Biochemist: A phenylalanine sits on a strand of our target, a bacterial FeS cluster biogenesis domain-containing protein, close to an acidic loop. The binder facing it is a nanobody.

The target sequence is MNTLTDEYITLTAPAQTKIVELIGQVEEDIQGVRVYATPGGCSGVGFGMTFTDQIDETDSVLECEGFKVVIDSGALAHLQGVEIDYVDRGDGTSVFKFNNVTPVKDESACGGCASASTCG

The starting nanobody is EVQLVESGGGTVQPGGSLRLSCEVSGTPGYNLGRGWDRQAPGKQRELVATIYGKGRTEYADSVKGRFAISRDKDKNTVYLEMNNLKPEDTAVYYCDVEEIRDLNGPRLRSWGQGTQVTVSS

Co-folded model of the target and the binder:
């Protein structure tokens, strides 16, 4: 278990407030949230968030006011410099958004296929 | 899958009392609240009472002061004490649960099969 600081990953005040609210609503005794990586997104990686009360030896942990953010070892490198925000989607719902995500290495993902010799 | 097993319904005279129970199991998410809805014939389903995970309760205005919701965490059971029952309380009463799995996912709501409560003279 590695202890992180807010220099590695940050949460905005709205995000922290919403997580505290949700933990305070659930019946289960929850210590934190787990962030994990999924394939997809414009950066080639997406992230999910779920409640957790389990921390493995390989996890990294960010201590926050009233909860912990637990990060899988597979997600950790993708989250350096990332900001977790809580924003409106524009359809009346709100979501946790991951800002400043470093793209998976990709030389031509948004470019035309004709300019990339790998399209052949 | 969520399973909700309701009991305690029946027929009583006006002014009478009933206690509904609902045992909840099989929930894949985290519980945001448990409660009771009711639906009278020809009417829309209405929320009756909710108890949230940390014990805060909410009630429909029509039942405040007469109904009390409570829970037993060890038995995963929620109760609705119904006192001073009126003919207007006649309905099918449904146990419900609200859950969340992924913080960015939809909130999930499930209902039981319902138990009939009839208040008649």
């Amino acid at each position: 278990m590695n202890t992180l600081t807010d220099e590695y990953i940050t949460l905005t005040a709205p995000a922290q407030t919403k997580i505290v609210e949700l933990i305070g609503q659930v019946e289960e005794d929850i210590q934190g949230v787990r962030v994990y990586a999924t394939p997809g997104g414009c950066s080639g990686v997406g992230f999910g968030m779920t409640f957790t009360d389990q921390i493995d030896e390989t996890d990294s942990v960010l201590e926050c006011e009233g909860f912990k953010v637990v990060i899988d070892s597979g997600a950790l490198a993708h989250l350096q410099g990332v900001e977790i925000d809580y924003v409106d989607r524009g359809d009346g719902t709100s979501v946790f958004k991951f800002n400043n995500v470093t793209p998976v290495k990709d030389e031509s993902a948004c470019g035309g296929c004709a300019s990339a010799s790998t399209c052949g | 899958e969520v399973q909700l097993v309701e009991s305690g319904g029946g027929t009583v005279q006006p002014g009478g009392s009933l206690r509904l129970s609902c045992e909840v199991s099989g929930t894949p998410g985290y519980n945001l609240g448990r409660g009771w809805d009711r639906q009278a014939p020809g009417k829309q389903r209405e929320l009756v009472a909710t108890i949230y995970g940390k014990g805060r309760t909410e009630y429909a205005d029509s039942v405040k002061g007469r109904f009390a919701i409570s829970r037993d965490k060890d038995k995963n059971t929620v109760y609705l004490e119904m006192n001073n029952l009126k003919p207007e309380d006649t309905a099918v009463y449904y146990c419900d649960v609200e859950e969340i799995r992924d913080l960015n996912g939809p909130r999930l709501r499930s209902w039981g099969q319902g138990t009939q409560v009839t208040v008649s003279s």

Structural biologist: That is target F51, numbering each chain sequentially, with no antibody scheme. Every structure and binding outcome here is a computer prediction, not a measurement.

Biochemist: The first candidate carries the binder swaps Y30S+G53R. Y30 in CDR1 rests against target V26, E28, I30 and F51, and G53 in CDR2 shares a backbone hydrogen bond with target Q25. Improvement or regression?

Structural biologist: A large predicted regression. No reliable binding arrangement emerges, so neither swap can be singled out.

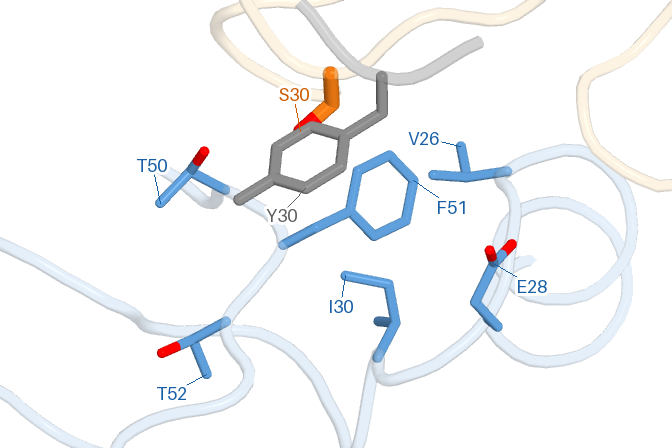
Y30S near target V26, E28, I30 and F51, with the old side chain gray, the new one orange and target residues blue. Only one of the repeated predictions is pictured each time, with dashes for its possible hydrogen bonds; the discussion ignores those that don't recur across predictions.

Biochemist: In CDR3, D102 hydrogen-bonds to target Y36, while L103 nestles among target L22, M49, T50, F51 and F96. Is predicted binding worse or better with D102N+L103I?

Structural biologist: Neither; it is predicted to be about unchanged, so the starting design remains the parent sequence. The bonds to target Y36 and the M49 backbone disappear, but isoleucine keeps most of the hydrophobic contacts, which may be enough.

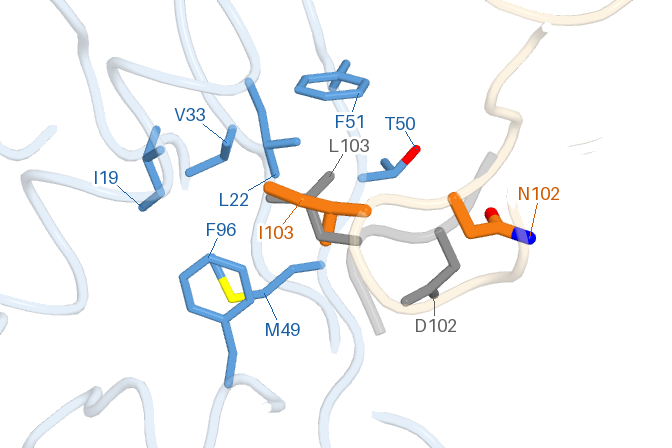
D102N+L103I near target L22, M49, F51 and F96.

Biochemist: Would R34L+G53I be expected to raise or lower binding? R34 in CDR1 has no steady partner, and G53 has its bond to target Q25.

Structural biologist: It is predicted to lower it sharply. The modelled complex is uncertain, but a branched side chain may not fit where glycine approaches the target backbone.

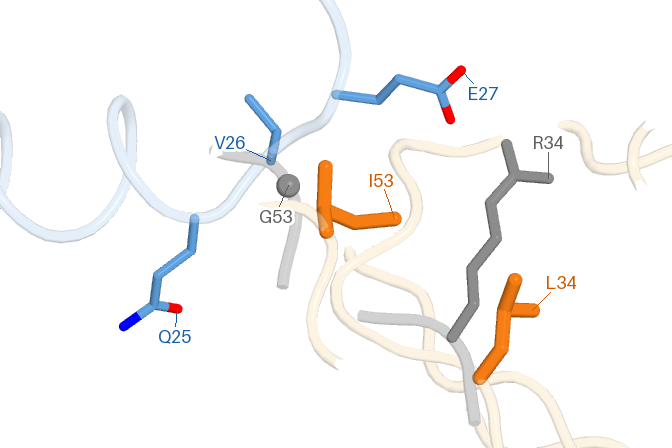
R34L+G53I near target Q25, V26 and E27.

Biochemist: What is your verdict on Y30R+D102E, replacing the tyrosine against target F51 and the aspartate bonded to target Y36?

Structural biologist: Favourable; predicted binding goes up, and this becomes the parent sequence. R30 keeps the tyrosine's packing partners, adding a salt bridge to target D53 and a hydrogen bond to the F51 backbone. E102 keeps the bond to target Y36, lies against Y36 and T50, and reaches the M49 backbone. Extra reach plausibly helps at both positions.

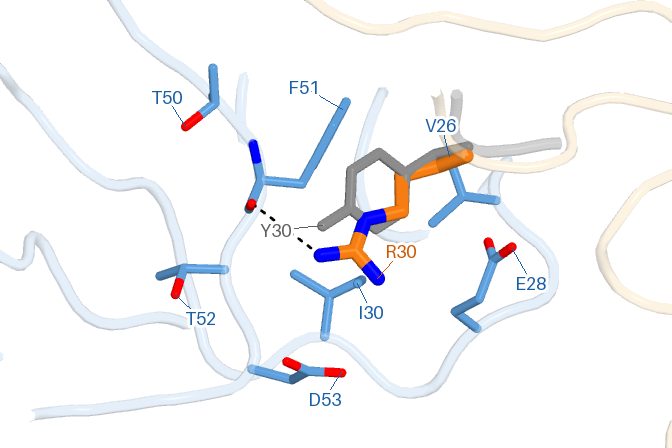
Y30R near target V26, E28, F51 and D53.

Biochemist: T57 in CDR2 has no steady contact, and I100 in CDR3 leans on target F51. Does T57I+I100R improve on the parent sequence or set it back?

Structural biologist: It is a predicted improvement, and both swaps carry forward. I57 finds no partner, R100 still leans on target F51, and binder R30 loses its backbone bond there. The contacts don't explain the gain, though positive charge may suit this acidic target.

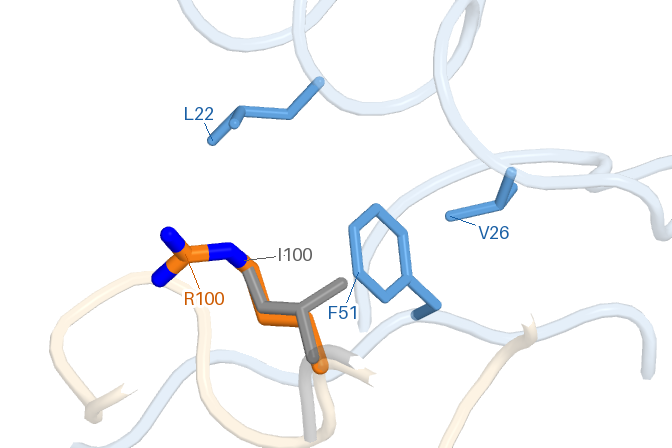
I100R near target L22, V26 and F51.

Biochemist: R30 pairs with target D53, while N104 in CDR3 touches target V95 and F96, bonding to the latter's backbone. Worse or better with R30S+N104V?

Structural biologist: Much worse in the prediction, with no trustworthy pose. Serine cannot make the salt bridge, nor valine a side-chain hydrogen bond, and either could matter.

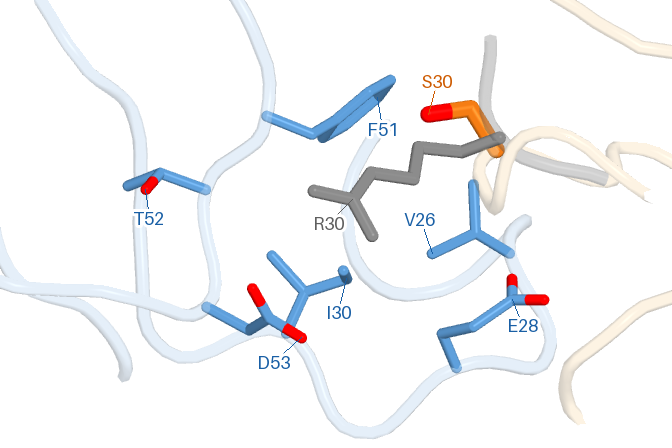
R30S near target E28, F51 and D53.

Biochemist: R100 lies on target F51, and R101 only grazes target M49, T50 and F51. Is R100N+R101K predicted to strengthen or weaken binding?

Structural biologist: It is expected to weaken it greatly. The nanobody's placement is unresolved; perhaps asparagine is too short and polar to cover that ring as isoleucine and arginine do.

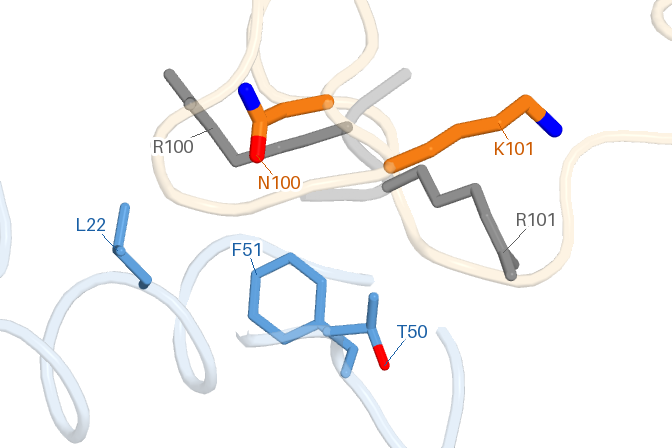
R100N+R101K near target L22, T50 and F51.

Biochemist: How do you judge L32M+N104Y? L32 in CDR1 touches target Q25, and N104 holds the backbone of target F96.

Structural biologist: Unfavourably; computed binding falls a long way. Tyrosine may be too bulky for the asparagine's place, but there is no dependable structure to confirm it.

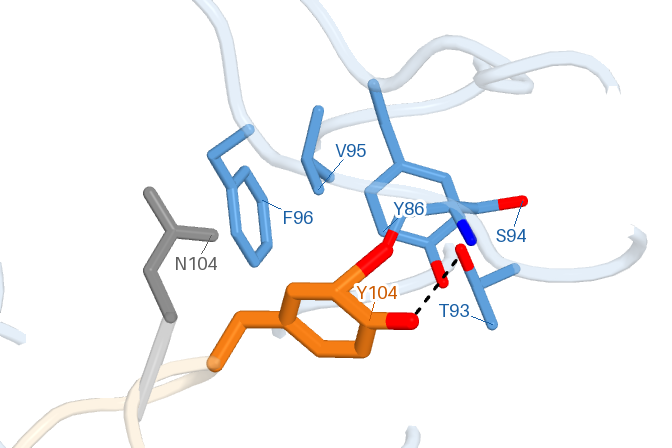
N104Y near target S94, V95 and F96.

Biochemist: G53 now just brushes target Q25 through E27. Its neighbour K54 touches target G24 and V26, bonding to the V26 backbone. Is G53S+K54Q an improvement or a regression?

Structural biologist: A large regression, as modelled. Yet S53 bonds to the target backbone at Q25 and E27, and binder Q54 does so at G24. New hydrogen bonds may not repay the loss of glycine's flexibility or lysine's charge beside an acidic loop.

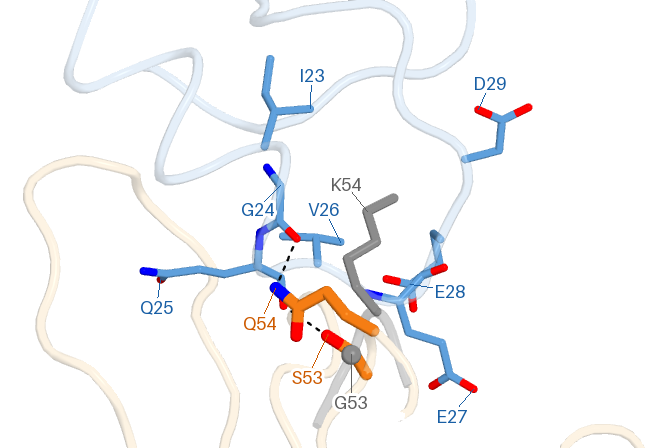
G53S+K54Q near target G24, Q25, V26 and E27.

Biochemist: L103 fills the hydrophobic patch around target L22, V33, M49, F51 and F96, with N104 against target V95 and F96. Is modelled binding worse or better with L103V+N104Y?

Structural biologist: Predicted to be far worse. The shorter valine no longer reaches target L22, which leucine and isoleucine both touch. Tyrosine loses target V95 and the F96 backbone bond. Both losses could contribute.

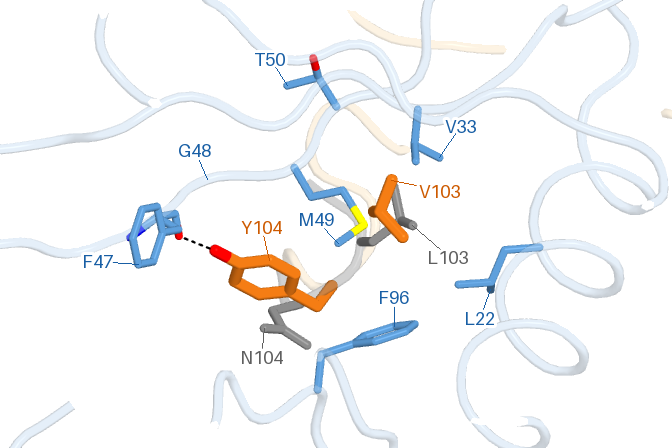
L103V+N104Y near target L22, V33, M49 and F96.

Biochemist: G53 skims target Q25 through E27, and E102 bonds to target Y36 and the M49 backbone. Would G53H+E102Q raise or lower predicted binding?

Structural biologist: It is expected to lower it steeply, and no convincing complex forms. Histidine may crowd the loop, although removing the glutamate's charge could also cost something.

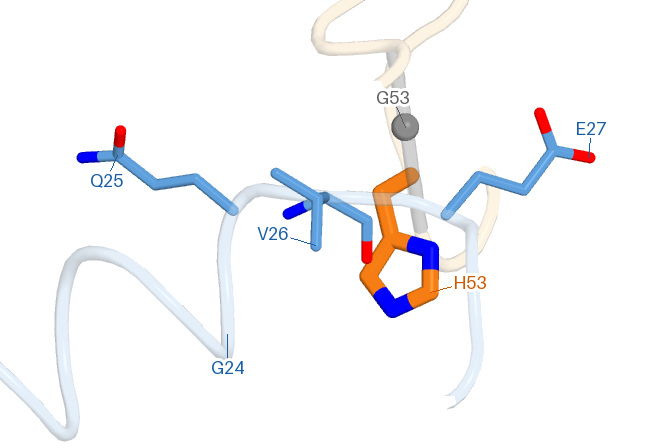
G53H near target G24, Q25, V26 and E27.

Biochemist: Your verdict on L32H+K54W, where the leucine meets target Q25 and the lysine meets target G24 and V26?

Structural biologist: Strongly unfavourable for predicted binding. Both rings settle against target Q25, the bond to the V26 backbone goes, and binder N31 loses a hydrogen bond to target E27. The rings seem to disturb the fit along the loop.

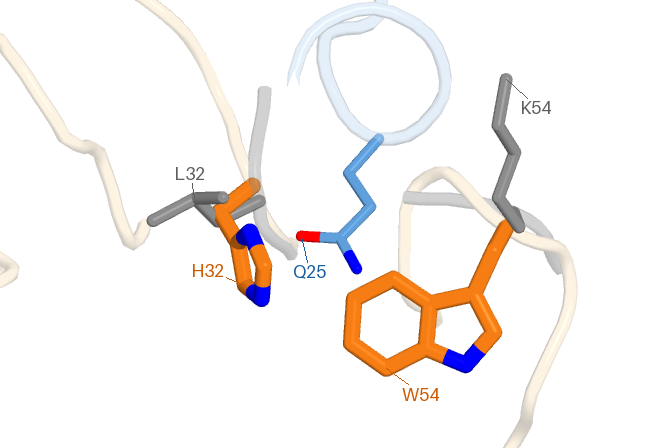
L32H+K54W near target Q25, with the old binder laid onto the new pose.

Biochemist: In CDR1, G29 hardly contacts target E28, while R30 stretches from target V26 and F51 to D53. Is G29K+R30T a step forward or back?

Structural biologist: A long step back in the prediction, without a settled pose. A lysine next door apparently cannot stand in for the arginine, or losing the glycine does its own harm.

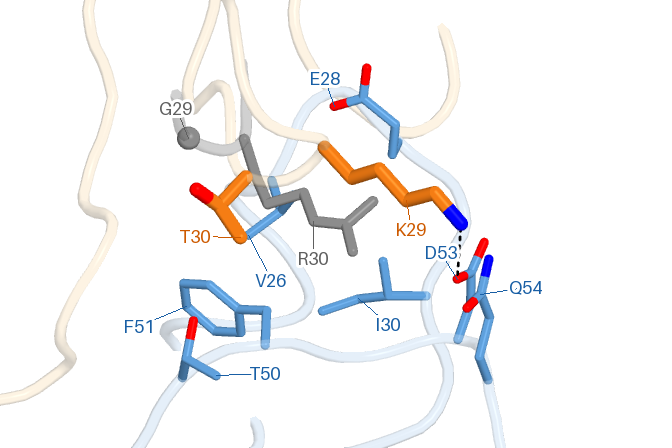
G29K+R30T near target E28, I30, F51 and D53.

Biochemist: L32M+K54F again replaces the leucine on target Q25 and the lysine bonded to target V26. Worse or better?

Structural biologist: Much worse, as computed. Methionine touches target Q25 and V26, while phenylalanine meets only G24. I suspect the missing lysine, since phenylalanine's side chain offers neither charge nor a hydrogen bond.

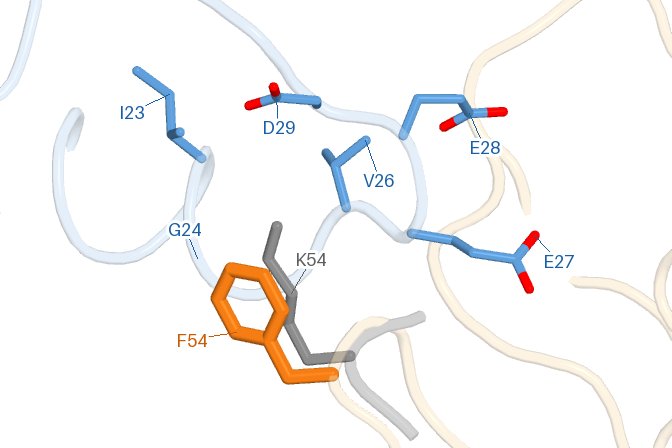
K54F near target G24, V26, E28 and D29.

Biochemist: Starting from those same contacts, would L32Y+K54H raise or lower computed binding?

Structural biologist: A large drop is expected. Tyrosine hydrogen-bonds to target Q25, and histidine to the G24 backbone instead of V26. Shorter and mostly neutral, histidine is probably a poor substitute for lysine.

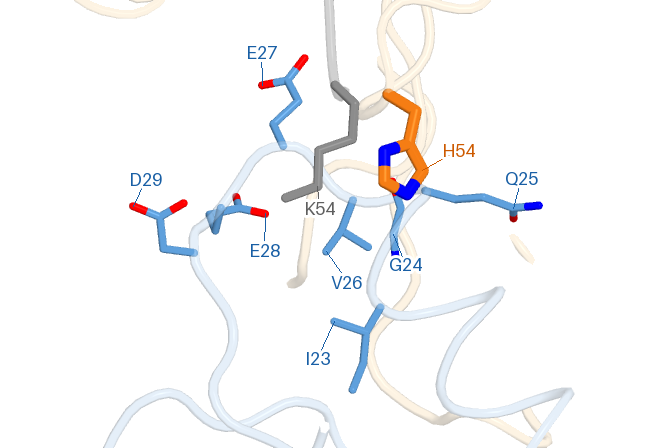
K54H near target G24, Q25, V26 and D29.

Biochemist: How do you rate R30L+K54T, given the arginine's salt bridge to target D53 and the lysine's bond to target V26?

Structural biologist: Unfavourable; modelled binding drops heavily. Leucine preserves the packing but not the salt bridge, and threonine scarcely reaches target G24 and Q25. Giving up both positive charges is a plausible cause.

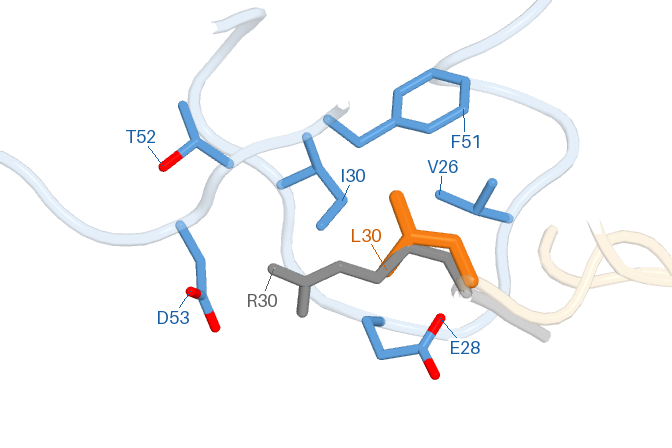
R30L near target V26, I30, F51 and D53.

Biochemist: G29E+R30I changes the glycine grazing target E28 and the arginine paired with target D53. Improvement or regression?

Structural biologist: A large predicted regression, with no contacts I would trust. Adding an acid and removing a base near target carboxylates may cause repulsion.

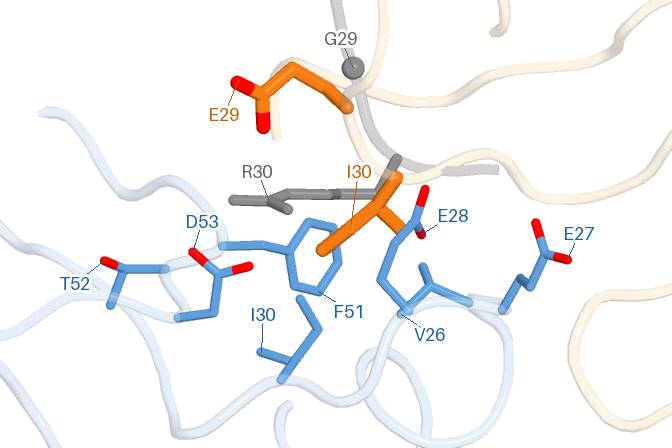
G29E+R30I near target E27, E28, F51 and D53, with the variant laid onto the earlier design's pose.

Biochemist: In CDR1, P28 has no steady partner. N31 touches target E27 and bonds to it through backbone and side chain, and its backbone also bonds to target E28. Is modelled binding worse or better with P28S+N31I?

Structural biologist: Better, by prediction, so both swaps join the parent sequence. S28 has no steady contact, and I31 keeps the packing and backbone bond with target E27. Binder R34 gains a salt bridge to target E27, binder L32 reaches target V26, and binder R107 bonds to target Q25. The loop may seat differently, though that salt bridge also appears in losing candidates.

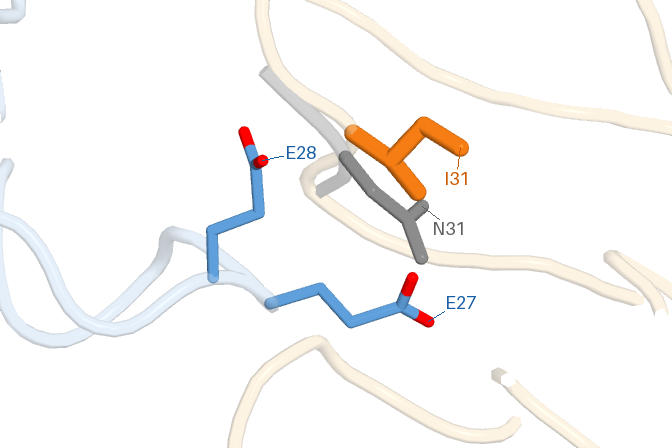
N31I near target E27 and E28.

Biochemist: Which candidate is best overall?

Structural biologist: That one, combining P28S+Y30R+N31I+T57I+I100R+D102E. It is predicted to bind far better than the start, with a confidently modelled interface.

Its sequence is EVQLVESGGGTVQPGGSLRLSCEVSGTSGRILGRGWDRQAPGKQRELVATIYGKGRIEYADSVKGRFAISRDKDKNTVYLEMNNLKPEDTAVYYCDVEERRELNGPRLRSWGQGTQVTVSS

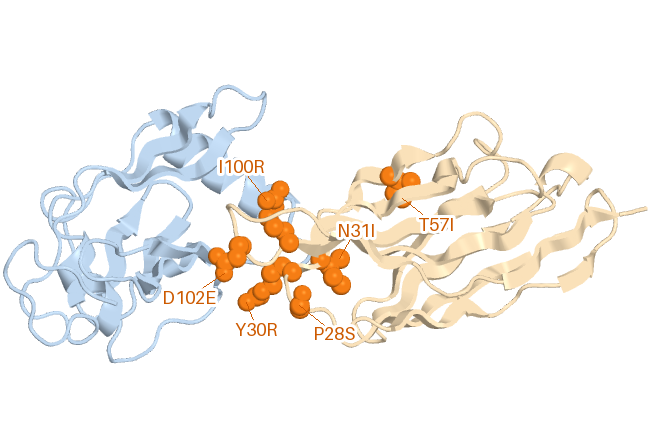
The whole final complex, with the target pale blue, the binder pale orange and side chains that differ from the start as orange spheres.

Biochemist: So what does this target want from a binder?

Structural biologist: The predictions favour long, positive side chains around its acidic residues. Binder R30 lies across target V26 and F51 while pairing with E28 and D53. Binder K54 bonds to the loop's backbone and, in the final design, pairs with target D29. Binder R34 and framework R71 pair with target E27, whose backbone is held by binder I31.

In CDR3, they favour leucine or perhaps isoleucine at 103, reaching target L22 in the hydrophobic patch. Around it, binder E102 bonds to target Y36, binder N104 bonds to the backbone of target F96, and binder R100 covers target F51.

They argue against shorter side chains at binder position 30, replacing its G53 or K54, and valine or tyrosine at 104. Because the swaps all come in pairs, each preference remains an inference.